# Interface substitutions in an antibody Fv against 6-carboxy-5,6,7,8-tetrahydropterin synthase

The starting design is an antibody Fv that sits across a patch of helix and loop on 6-carboxy-5,6,7,8-tetrahydropterin synthase from Eubacteriales. All structures and effects on binding described here come from computation, not experiment.

Target: MIDYYKCQYHFNASHSFDGNKEQAHSHTFTMILYIRNYSGRDMDFKRLDRMIEIFLGRYEGMYLNELPCFAGNASIEAIGDYFYEQLKIKLSELNAELMQLDIGDTPLGVYQVCDRILLPTVNEKRSRENLEAILFYKKQMPDQKK

Starting design: VH: DVQLQESGPSLVKPSQTLSLTCSVTGDSMSSGRRSWIRKFPGNRLEYMGYVSSDGSAKYNPSLKSRISITRDTSKNQYYLDLNSVTTEDTATYYCANFEFEYWGQGTLVTVSA VL: DIVLTQSPATLSVTPGNSVSLSCRASQSVKVKLHWYQQKSHESPRLLIKYVEELSSGIPSRFSGSGSGTDFTLSINSVETEDFGMYFCQQSKSSLYTFGGGTKLEIK

In silico complex, binder last:
């Protein structure tokens, strides 16, 4: 069993999927970090929240397509992939592992990114609603039929 | 490597237009803001404004009636025009990239009769 | 406009000692506060972005702190190459402003 913290953050920005600024839409982005603490001590949430506030400061209030890191592509997938790689590095400085990042610009659409596959315990029934998550988790285990 | 270099006249007469060019190498102008900043003799820095990759610009209100910042993506250059200069416009002019990680070397422009 | 007030205007220090430079904003800039060094006859050099993030190649003796309206640049064990002007800059507004600067000089 892997224990982790689920930490939720918000920032406001605009983006367009075709790069046309006149078609840009402003959103409140919701970002959820799934964090494993390696220190053997309680997570220092004050340090974590401060680090995330600083990290998100570059994007807050921006038209994301204008940023060099999103040149040509500020889709939710591009943003999620970039944030995941950057925050893995930042969290390692806190002796923590970023297990997964979820990001959404609407309540109905959430993009998920992770390096590892986490499977339910074998003695529990697997469900079809986990199929998409299982595809992300398959990196660490053989394929299994449901 | 990203490099920025200012070019233009070092001496301009009052009431004329100061025109400078920033040449960019090692970076695409397809994204980001391209800025002009000036430093007055008393070590005061003033942000003059920017042009975005889509050609739109925003200017310091104190300069708005006199300033124009434009770009030419085919030449990888952007430009500063400052109209109706006075001796108070004597300064070192810098171009800088988005987030000001890279600056040009600066060009001193003296406004005098 | 967001006004940034730096203090002191001049700071004299013996190399090896530590110093702190203040930047105070007329309204909250949240974390959109950055620090620059400028030596004589050189272009400004980005030291710290977003309050605390060291720019590439900047020595760890530089650090930043603060939030909202009150910000501090700290230099631990000042070296001779650190003397020069230091400016803060805000990017909360799209019309960026700079502080008036602090001159760091040898005592």
């Amino acid at each position: 069993m892997i224990d982790y913290y689920k930490c939720q953050y918000h920032f406001n920005a605009s983006h367009s999927f075709d790069g046309n600024k006149e078609q840009a839409h402003s959103h409140t982005f919701t970002m959820i970090l799934y964090i494993r603490n390696y220190s053997g001590r309680d997570m220092d949430f004050k340090r974590l929240d401060r680090m995330i506030e600083i990290f998100l400061g570059r994007y807050e209030g921006m038209y994301l397509n204008e940023l060099p890191c999103f040149a040509g592509n500020a889709s939710i997938e591009a943003i999620g992939d970039y944030f995941y790689e950057q925050l893995k590095i930042k969290l390692s400085e806190l002796n923590a592992e970023l297990m997964q990042l979820d990001i959404g610009d609407t309540p109905l659409g959430v993009y998920q990114v992770c390096d590892r596959i986490l499977l339910p315990t074998v003695n529990e029934k697997r469900s079809r609603e986990n199929l998409e998550a299982i595809l992300f988790y398959k990196k660490q285990m053989p394929d299994q039929k449901k | 490597d990203v490099q920025l270099q200012e070019s233009g006249p070092s001496l301009v007469k009052p009431s004329q237009t100061l025109s400078l060019t920033c040449s960019v190498t090692g970076d695409s102008m397809s994204s980001g803001r391209r800025s002009w900043i000036r430093k007055f003799p008393g070590n005061r820095l003033e942000y003059m404004g920017y042009v975005s990759s889509d050609g739109s610009a925003k200017y310091n209100p104190s300069l708005k009636s006199r300033i124009s910042i434009t770009r030419d993506t085919s030449k990888n250059q952007y430009y500063l025009d400052l109209n109706s200069v006075t001796t108070e416009d004597t300064a070192t002019y810098y171009c800088a990239n988005f987030e000001f990680e890279y600056w040009g070397q600066g060009t001193l422009v003296t406004v005098s009769a | 406009d967001i006004v940034l007030t730096q203090s002191p205007a001049t700071l004299s220090v013996t190399p090896g000692n530590s110093v702190s430079l203040s930047c105070r904003a007329s309204q909250s800039v949240k974390v959109k506060l950055h620090w620059y060094q400028q030596k004589s006859h050189e272009s400004p050099r980005l030291l710290i972005k977003y309050v605390e993030e060291l720019s590439s190649g900047i020595p760890s003796r530089f650090s930043g702190s603060g939030s909202g309206t009150d910000f501090t640049l700290s230099i631990n064990s000042v070296e001779t190459e650190d003397f020069g002007m230091y400016f803060c800059q805000q990017s909360k507004s799209s019309l960026y402003t700079f502080g008036g600067g602090t001159k760091l000089e040898i005592k």

Numbering is sequential along each chain. Antibody residues are labelled heavy or light, and all others belong to the target.

Heavy Gly32, Arg33 and Ser52 converge on target Glu66, while heavy Phe98 rests against Met62, Leu67 and Pro68. The light chain covers the helix bearing Ile54 and Gly57. Heavy Glu99, light Glu52 and light Glu53 form salt bridges with Arg58, Arg50 and Lys90, respectively. Each design is built on and compared with the template, the best design up to that point.

## 1. Light Tyr50Phe and Glu52Asp

Per the model, light Tyr50Phe with Glu52Asp probably impairs recognition of the target. Light Phe50 keeps Arg58 but loses Gly57, and light Asp52 gives up the salt bridge to Arg50, plausibly because aspartate has a shorter reach. A new bridge from light Glu53 to Arg58 does not appear to compensate.

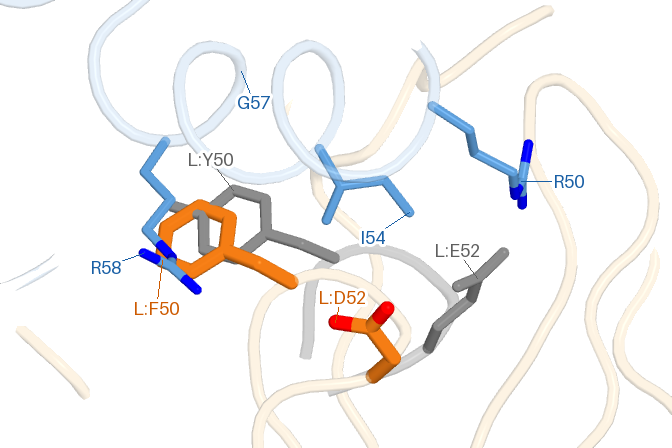
Light Tyr50Phe and Glu52Asp, with old side chains gray, new ones orange, and target Arg50, Ile54, Gly57 and Arg58 blue. Only one of the repeated predictions is pictured each time, with dashes for its possible hydrogen bonds; only those that persist from model to model count as bonds in the text.

## 2. Heavy Ser31Tyr and light Leu54Arg

For the heavy Ser31Tyr, light Leu54Arg variant, predicted binding persists essentially unchanged. The tyrosine extends the serine's contact with Ala71 to Glu66 and Pro68, but light Glu53 loses its bridge to Lys90, and these changes may offset each other. Light position 54 makes no stable contact with either side chain.

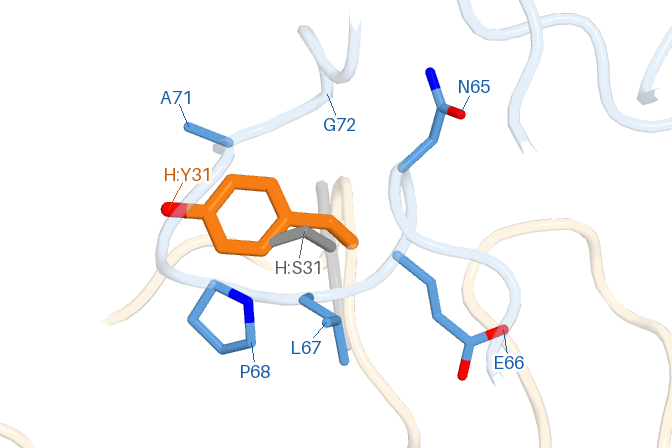
Heavy Ser31Tyr beside target Glu66, Pro68 and Ala71.

## 3. Heavy Ser31Tyr and Gly32Thr

The binder is modified through heavy Ser31Tyr and Gly32Thr, and its computed affinity holds about steady. The tyrosine lies against Ala71 and Gly72, while the threonine exchanges glycine's backbone hydrogen bond with Glu66 for contact with Pro68, apparently an even trade. The starting design remains the template.

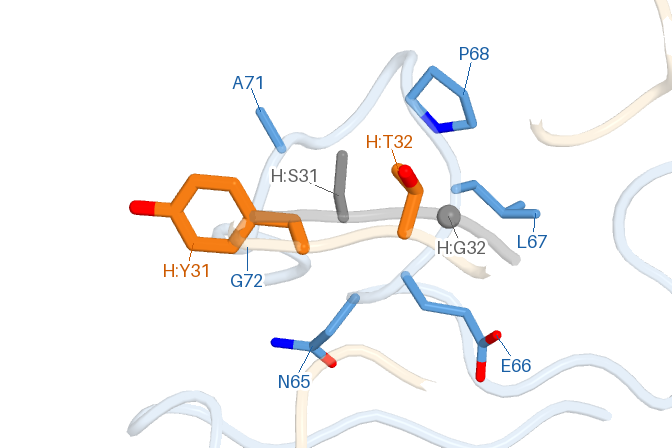
Heavy Ser31Tyr and Gly32Thr with target Glu66, Pro68, Ala71 and Gly72.

## 4. Light Val31Ala and Val51Arg

Per the model, light Val31Ala with Val51Arg probably impairs recognition severely. No reliable pose emerges, so the new contacts are unknown. Both valines originally touch Ile54, suggesting that the pair removes nonpolar cover from the helix while bringing positive charge near Arg50.

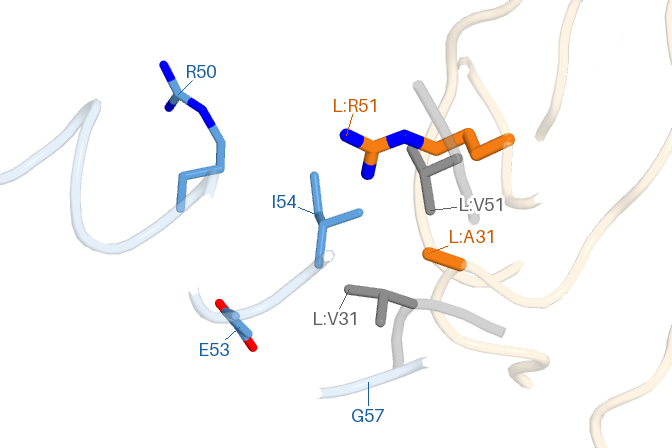
Light Val31Ala and Val51Arg with target Arg50, Glu53 and Ile54.

## 5. Heavy Ser31Tyr and Ser52Gly, light Tyr50Phe

For the variant combining heavy Ser31Tyr and Ser52Gly with light Tyr50Phe, predicted binding improves. Heavy Tyr31 reaches Gly72 as well as Ala71, and light Phe50 preserves packing against Gly57 and Arg58. However, heavy Gly52 loses the serine's hydrogen bond to Glu66, the Lys90 bridge disappears, and light Lys49 approaches the similarly charged Arg58. The contacts do not readily explain the gain. All three substitutions enter the template.

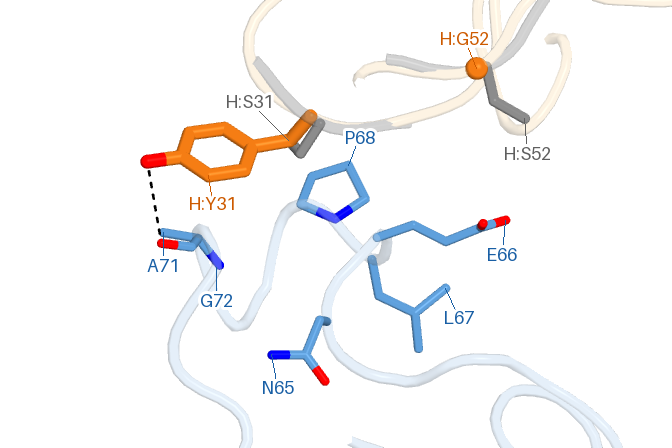
Heavy Ser31Tyr and Ser52Gly near target Glu66, Ala71 and Gly72.

## 6. Light Lys49Val and Val51Gln

With light Lys49Val and Val51Gln, modelled affinity falls. The framework valine removes the like-charge pairing with Arg58, and the Lys90 bridge returns, but the glutamine only grazes Arg50 and Ile54. Light Val31 shifts from target Glu53 to Gly57, and light Lys32 stops packing against Glu60. This rearrangement may outweigh the electrostatic relief.

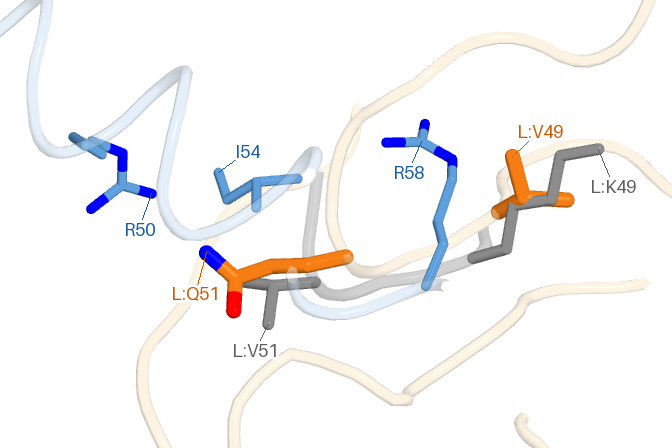
Light Lys49Val and Val51Gln with target Arg50, Ile54 and Arg58.

## 7. Heavy Tyr31Lys and light Val51Arg

The model indicates that heavy Tyr31Lys with light Val51Arg probably weakens recognition greatly. The lysine merely brushes Ala71, where tyrosine covers Ala71 and Gly72. Light Arg51 gains a salt bridge to target Glu53 but sits close to Arg50, which loses its hydrogen bond to the backbone of light Gly66. Lost packing and charge repulsion may both contribute.

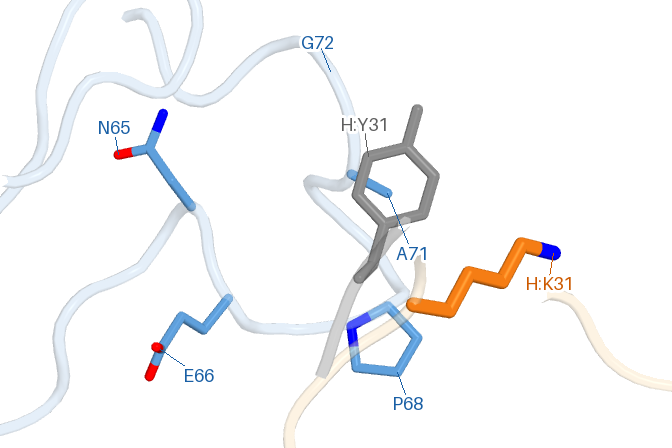
Heavy Tyr31Lys beside target Ala71 and Gly72.

## 8. Heavy Tyr31Arg and Asp54Gly

For the heavy Tyr31Arg, Asp54Gly variant, binding is expected to deteriorate. The arginine retains Ala71 but not Gly72, and the glycine removes an acid lying at the edge of contact with Lys21. A flexible cation may cover this small-residue surface less well than a flat ring, and a weak attraction to Lys21 may also be lost.

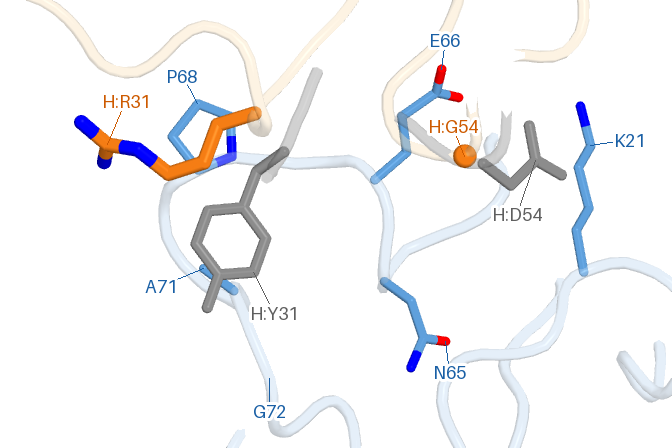
Heavy Tyr31Arg and Asp54Gly with target Lys21, Ala71 and Gly72.

## 9. Heavy Phe98Trp, light Phe50Trp and Glu52Lys

When the binder receives heavy Phe98Trp with light Phe50Trp and Glu52Lys, its predicted affinity falls sharply. The complex cannot be placed with confidence. In the template, the two phenylalanines already meet the target and light Glu52 pairs with Arg50, so crowding and charge reversal are plausible causes.

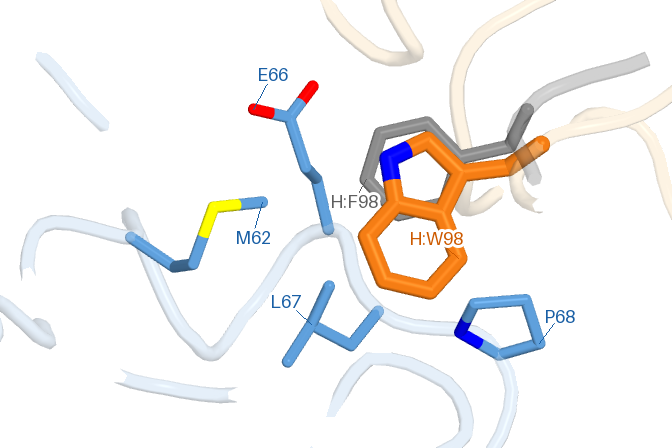
Heavy Phe98Trp with target Met62, Leu67 and Pro68.

## 10. Heavy Gly32Thr and Phe98Ile

Per the model, heavy Gly32Thr with Phe98Ile probably enhances recognition. The threonine hydrogen-bonds to the Glu66 backbone, as glycine does, and adds packing there. The isoleucine keeps Pro68 while trading Leu67 for Glu66, and heavy Ser53 gains hydrogen bonds to Glu66. Light Lys49 no longer crowds Arg58, although light Glu52 loses its Arg50 bridge.

Closer enclosure of Glu66 may account for the gain. Since design 3 contains the same threonine without improvement, any benefit from it seems to depend on context. Both substitutions join the template.

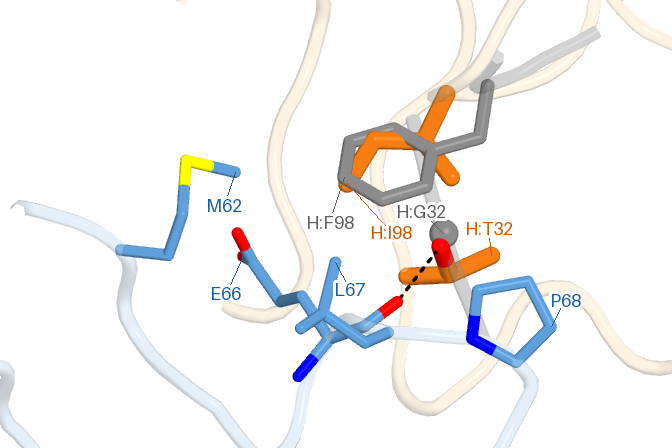
Heavy Phe98Ile and Gly32Thr with target Glu66, Leu67 and Pro68.

## 11. Heavy Tyr31Trp and Arg33His

For the heavy Tyr31Trp, Arg33His variant, computed binding deteriorates markedly. The tryptophan loses Gly72, and the mostly neutral histidine replaces the salt bridge to Glu66 with a hydrogen bond and packing. Heavy Thr32 and Ser53 also lose hydrogen bonding there. Light-chain bridges gained with Arg50 and Arg58 seem unable to offset the disruption around Glu66.

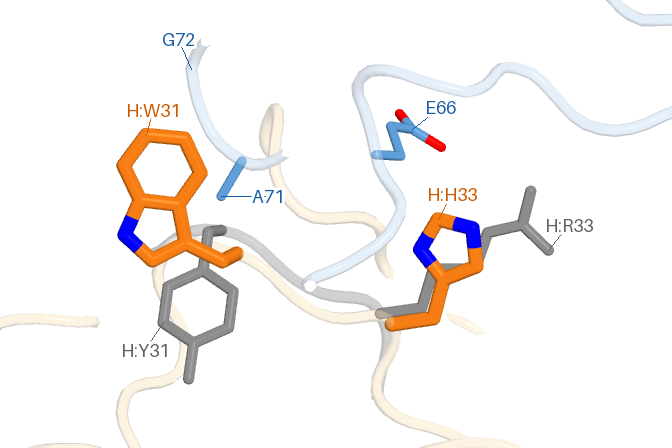
Heavy Tyr31Trp and Arg33His with target Glu66, Ala71 and Gly72, the old binder superimposed on the new pose.

## 12. Heavy Tyr31Ser, Ile98Tyr and Glu99Ser

With heavy Tyr31Ser, Ile98Tyr and Glu99Ser, predicted affinity drops steeply. Heavy Ser31 makes only glancing contact, heavy Tyr98 exchanges Glu66 for Leu67, and heavy Ser99 abandons the Arg58 salt bridge. Heavy Thr32 also loses its hydrogen bond. Again the light chain gains bridges to Arg50 and Arg58, but the heavy-chain losses appear to dominate.

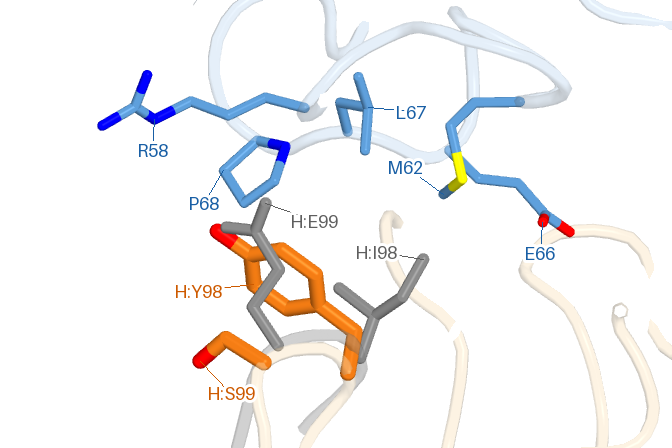
Heavy Ile98Tyr and Glu99Ser with target Arg58, Glu66, Leu67 and Pro68.

## 13. Heavy Gly52Arg and light Phe50Tyr

According to the model, heavy Gly52Arg with light Phe50Tyr probably enhances recognition. Where glycine scarcely reaches Glu66, arginine packs against it and forms a salt bridge. This plausibly outweighs its proximity to the positive Lys21 and the loss of the heavy Ser53 hydrogen bonds. Heavy Tyr31 leaves Gly72 for Glu66 and Pro68, while the restored light Tyr50 keeps Gly57 and Arg58. Both substitutions are carried forward.

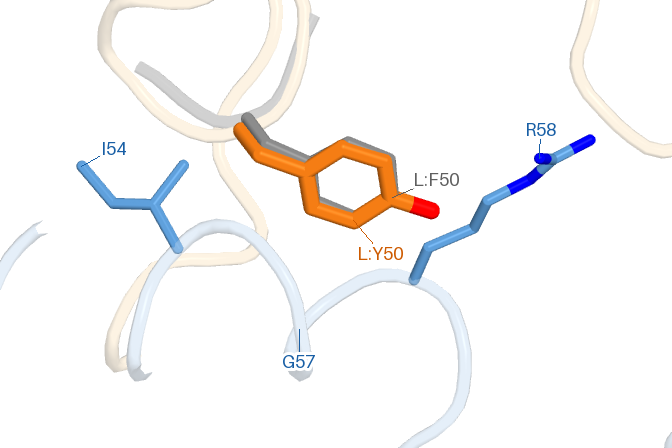
Light Phe50Tyr beside target Ile54, Gly57 and Arg58.

## 14. Heavy Tyr31Gln, light Tyr50Arg and Glu53Asp

For the variant carrying heavy Tyr31Gln with light Tyr50Arg and Glu53Asp, modelled binding deteriorates severely. Without a dependable pose, causes can only be inferred from the template. Both packing rings are removed, an arginine is introduced beside Arg58, and the acid that reaches Lys90 is shortened.

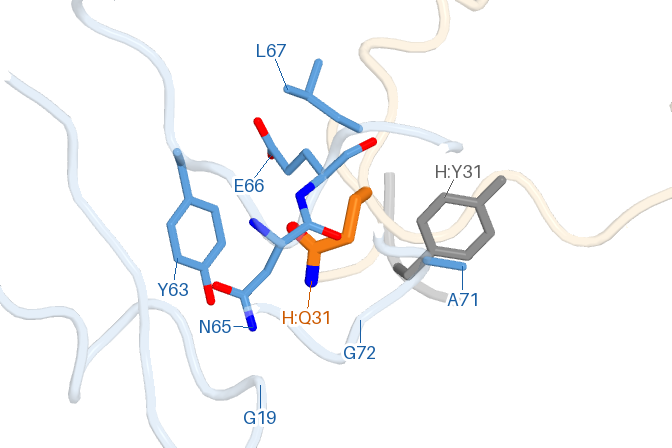
Heavy Tyr31Gln near target Glu66, Ala71 and Gly72, with the variant superimposed on the template's pose.

## Final design and target preferences

Design 13 is the best overall, with a confidently modelled interface and far better predicted binding than the start. It carries heavy Ser31Tyr, Gly32Thr, Ser52Arg and Phe98Ile with the original light chain.

Final design: VH: DVQLQESGPSLVKPSQTLSLTCSVTGDSMSYTRRSWIRKFPGNRLEYMGYVRSDGSAKYNPSLKSRISITRDTSKNQYYLDLNSVTTEDTATYYCANIEFEYWGQGTLVTVSA VL: DIVLTQSPATLSVTPGNSVSLSCRASQSVKVKLHWYQQKSHESPRLLIKYVEELSSGIPSRFSGSGSGTDFTLSINSVETEDFGMYFCQQSKSSLYTFGGGTKLEIK

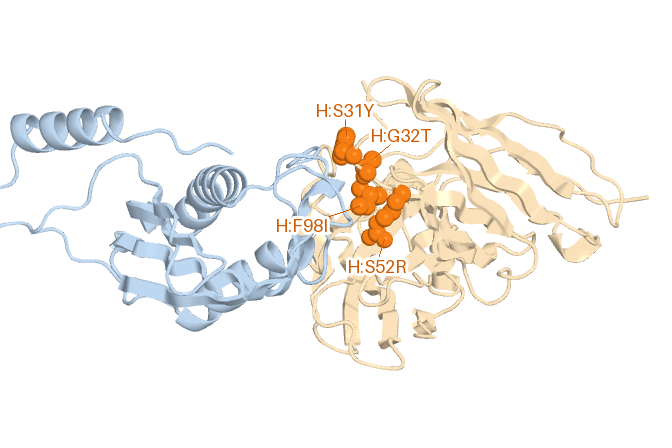
The final complex, with the target pale blue, the binder pale orange, and side chains that differ from the start as orange spheres.

The predictions favor surrounding target Glu66 with arginines at heavy 33 and 52, a hydrogen-bonding threonine at heavy 32, and a branched nonpolar residue at heavy 98. Tyrosine at heavy 31 covers the adjoining Pro68 and Ala71, although adding it does not always help.

Elsewhere, they favor glutamates at heavy 99, light 52 and light 53, facing Arg58, Arg50 and Lys90. Valines suit light 31 and 51, and either tyrosine or phenylalanine serves at light 50. Light Lys32 hydrogen-bonds to the backbone of Gly57 and Glu60, and the light Gly66 backbone engages Arg50.

Designs fare worse in the predictions when they place positive charge at light 50 to 52, shorten the interface glutamates, replace heavy Tyr31 or Arg33, or put tyrosine or tryptophan at heavy 98. Because every design combines substitutions, these preferences for individual positions remain inferences.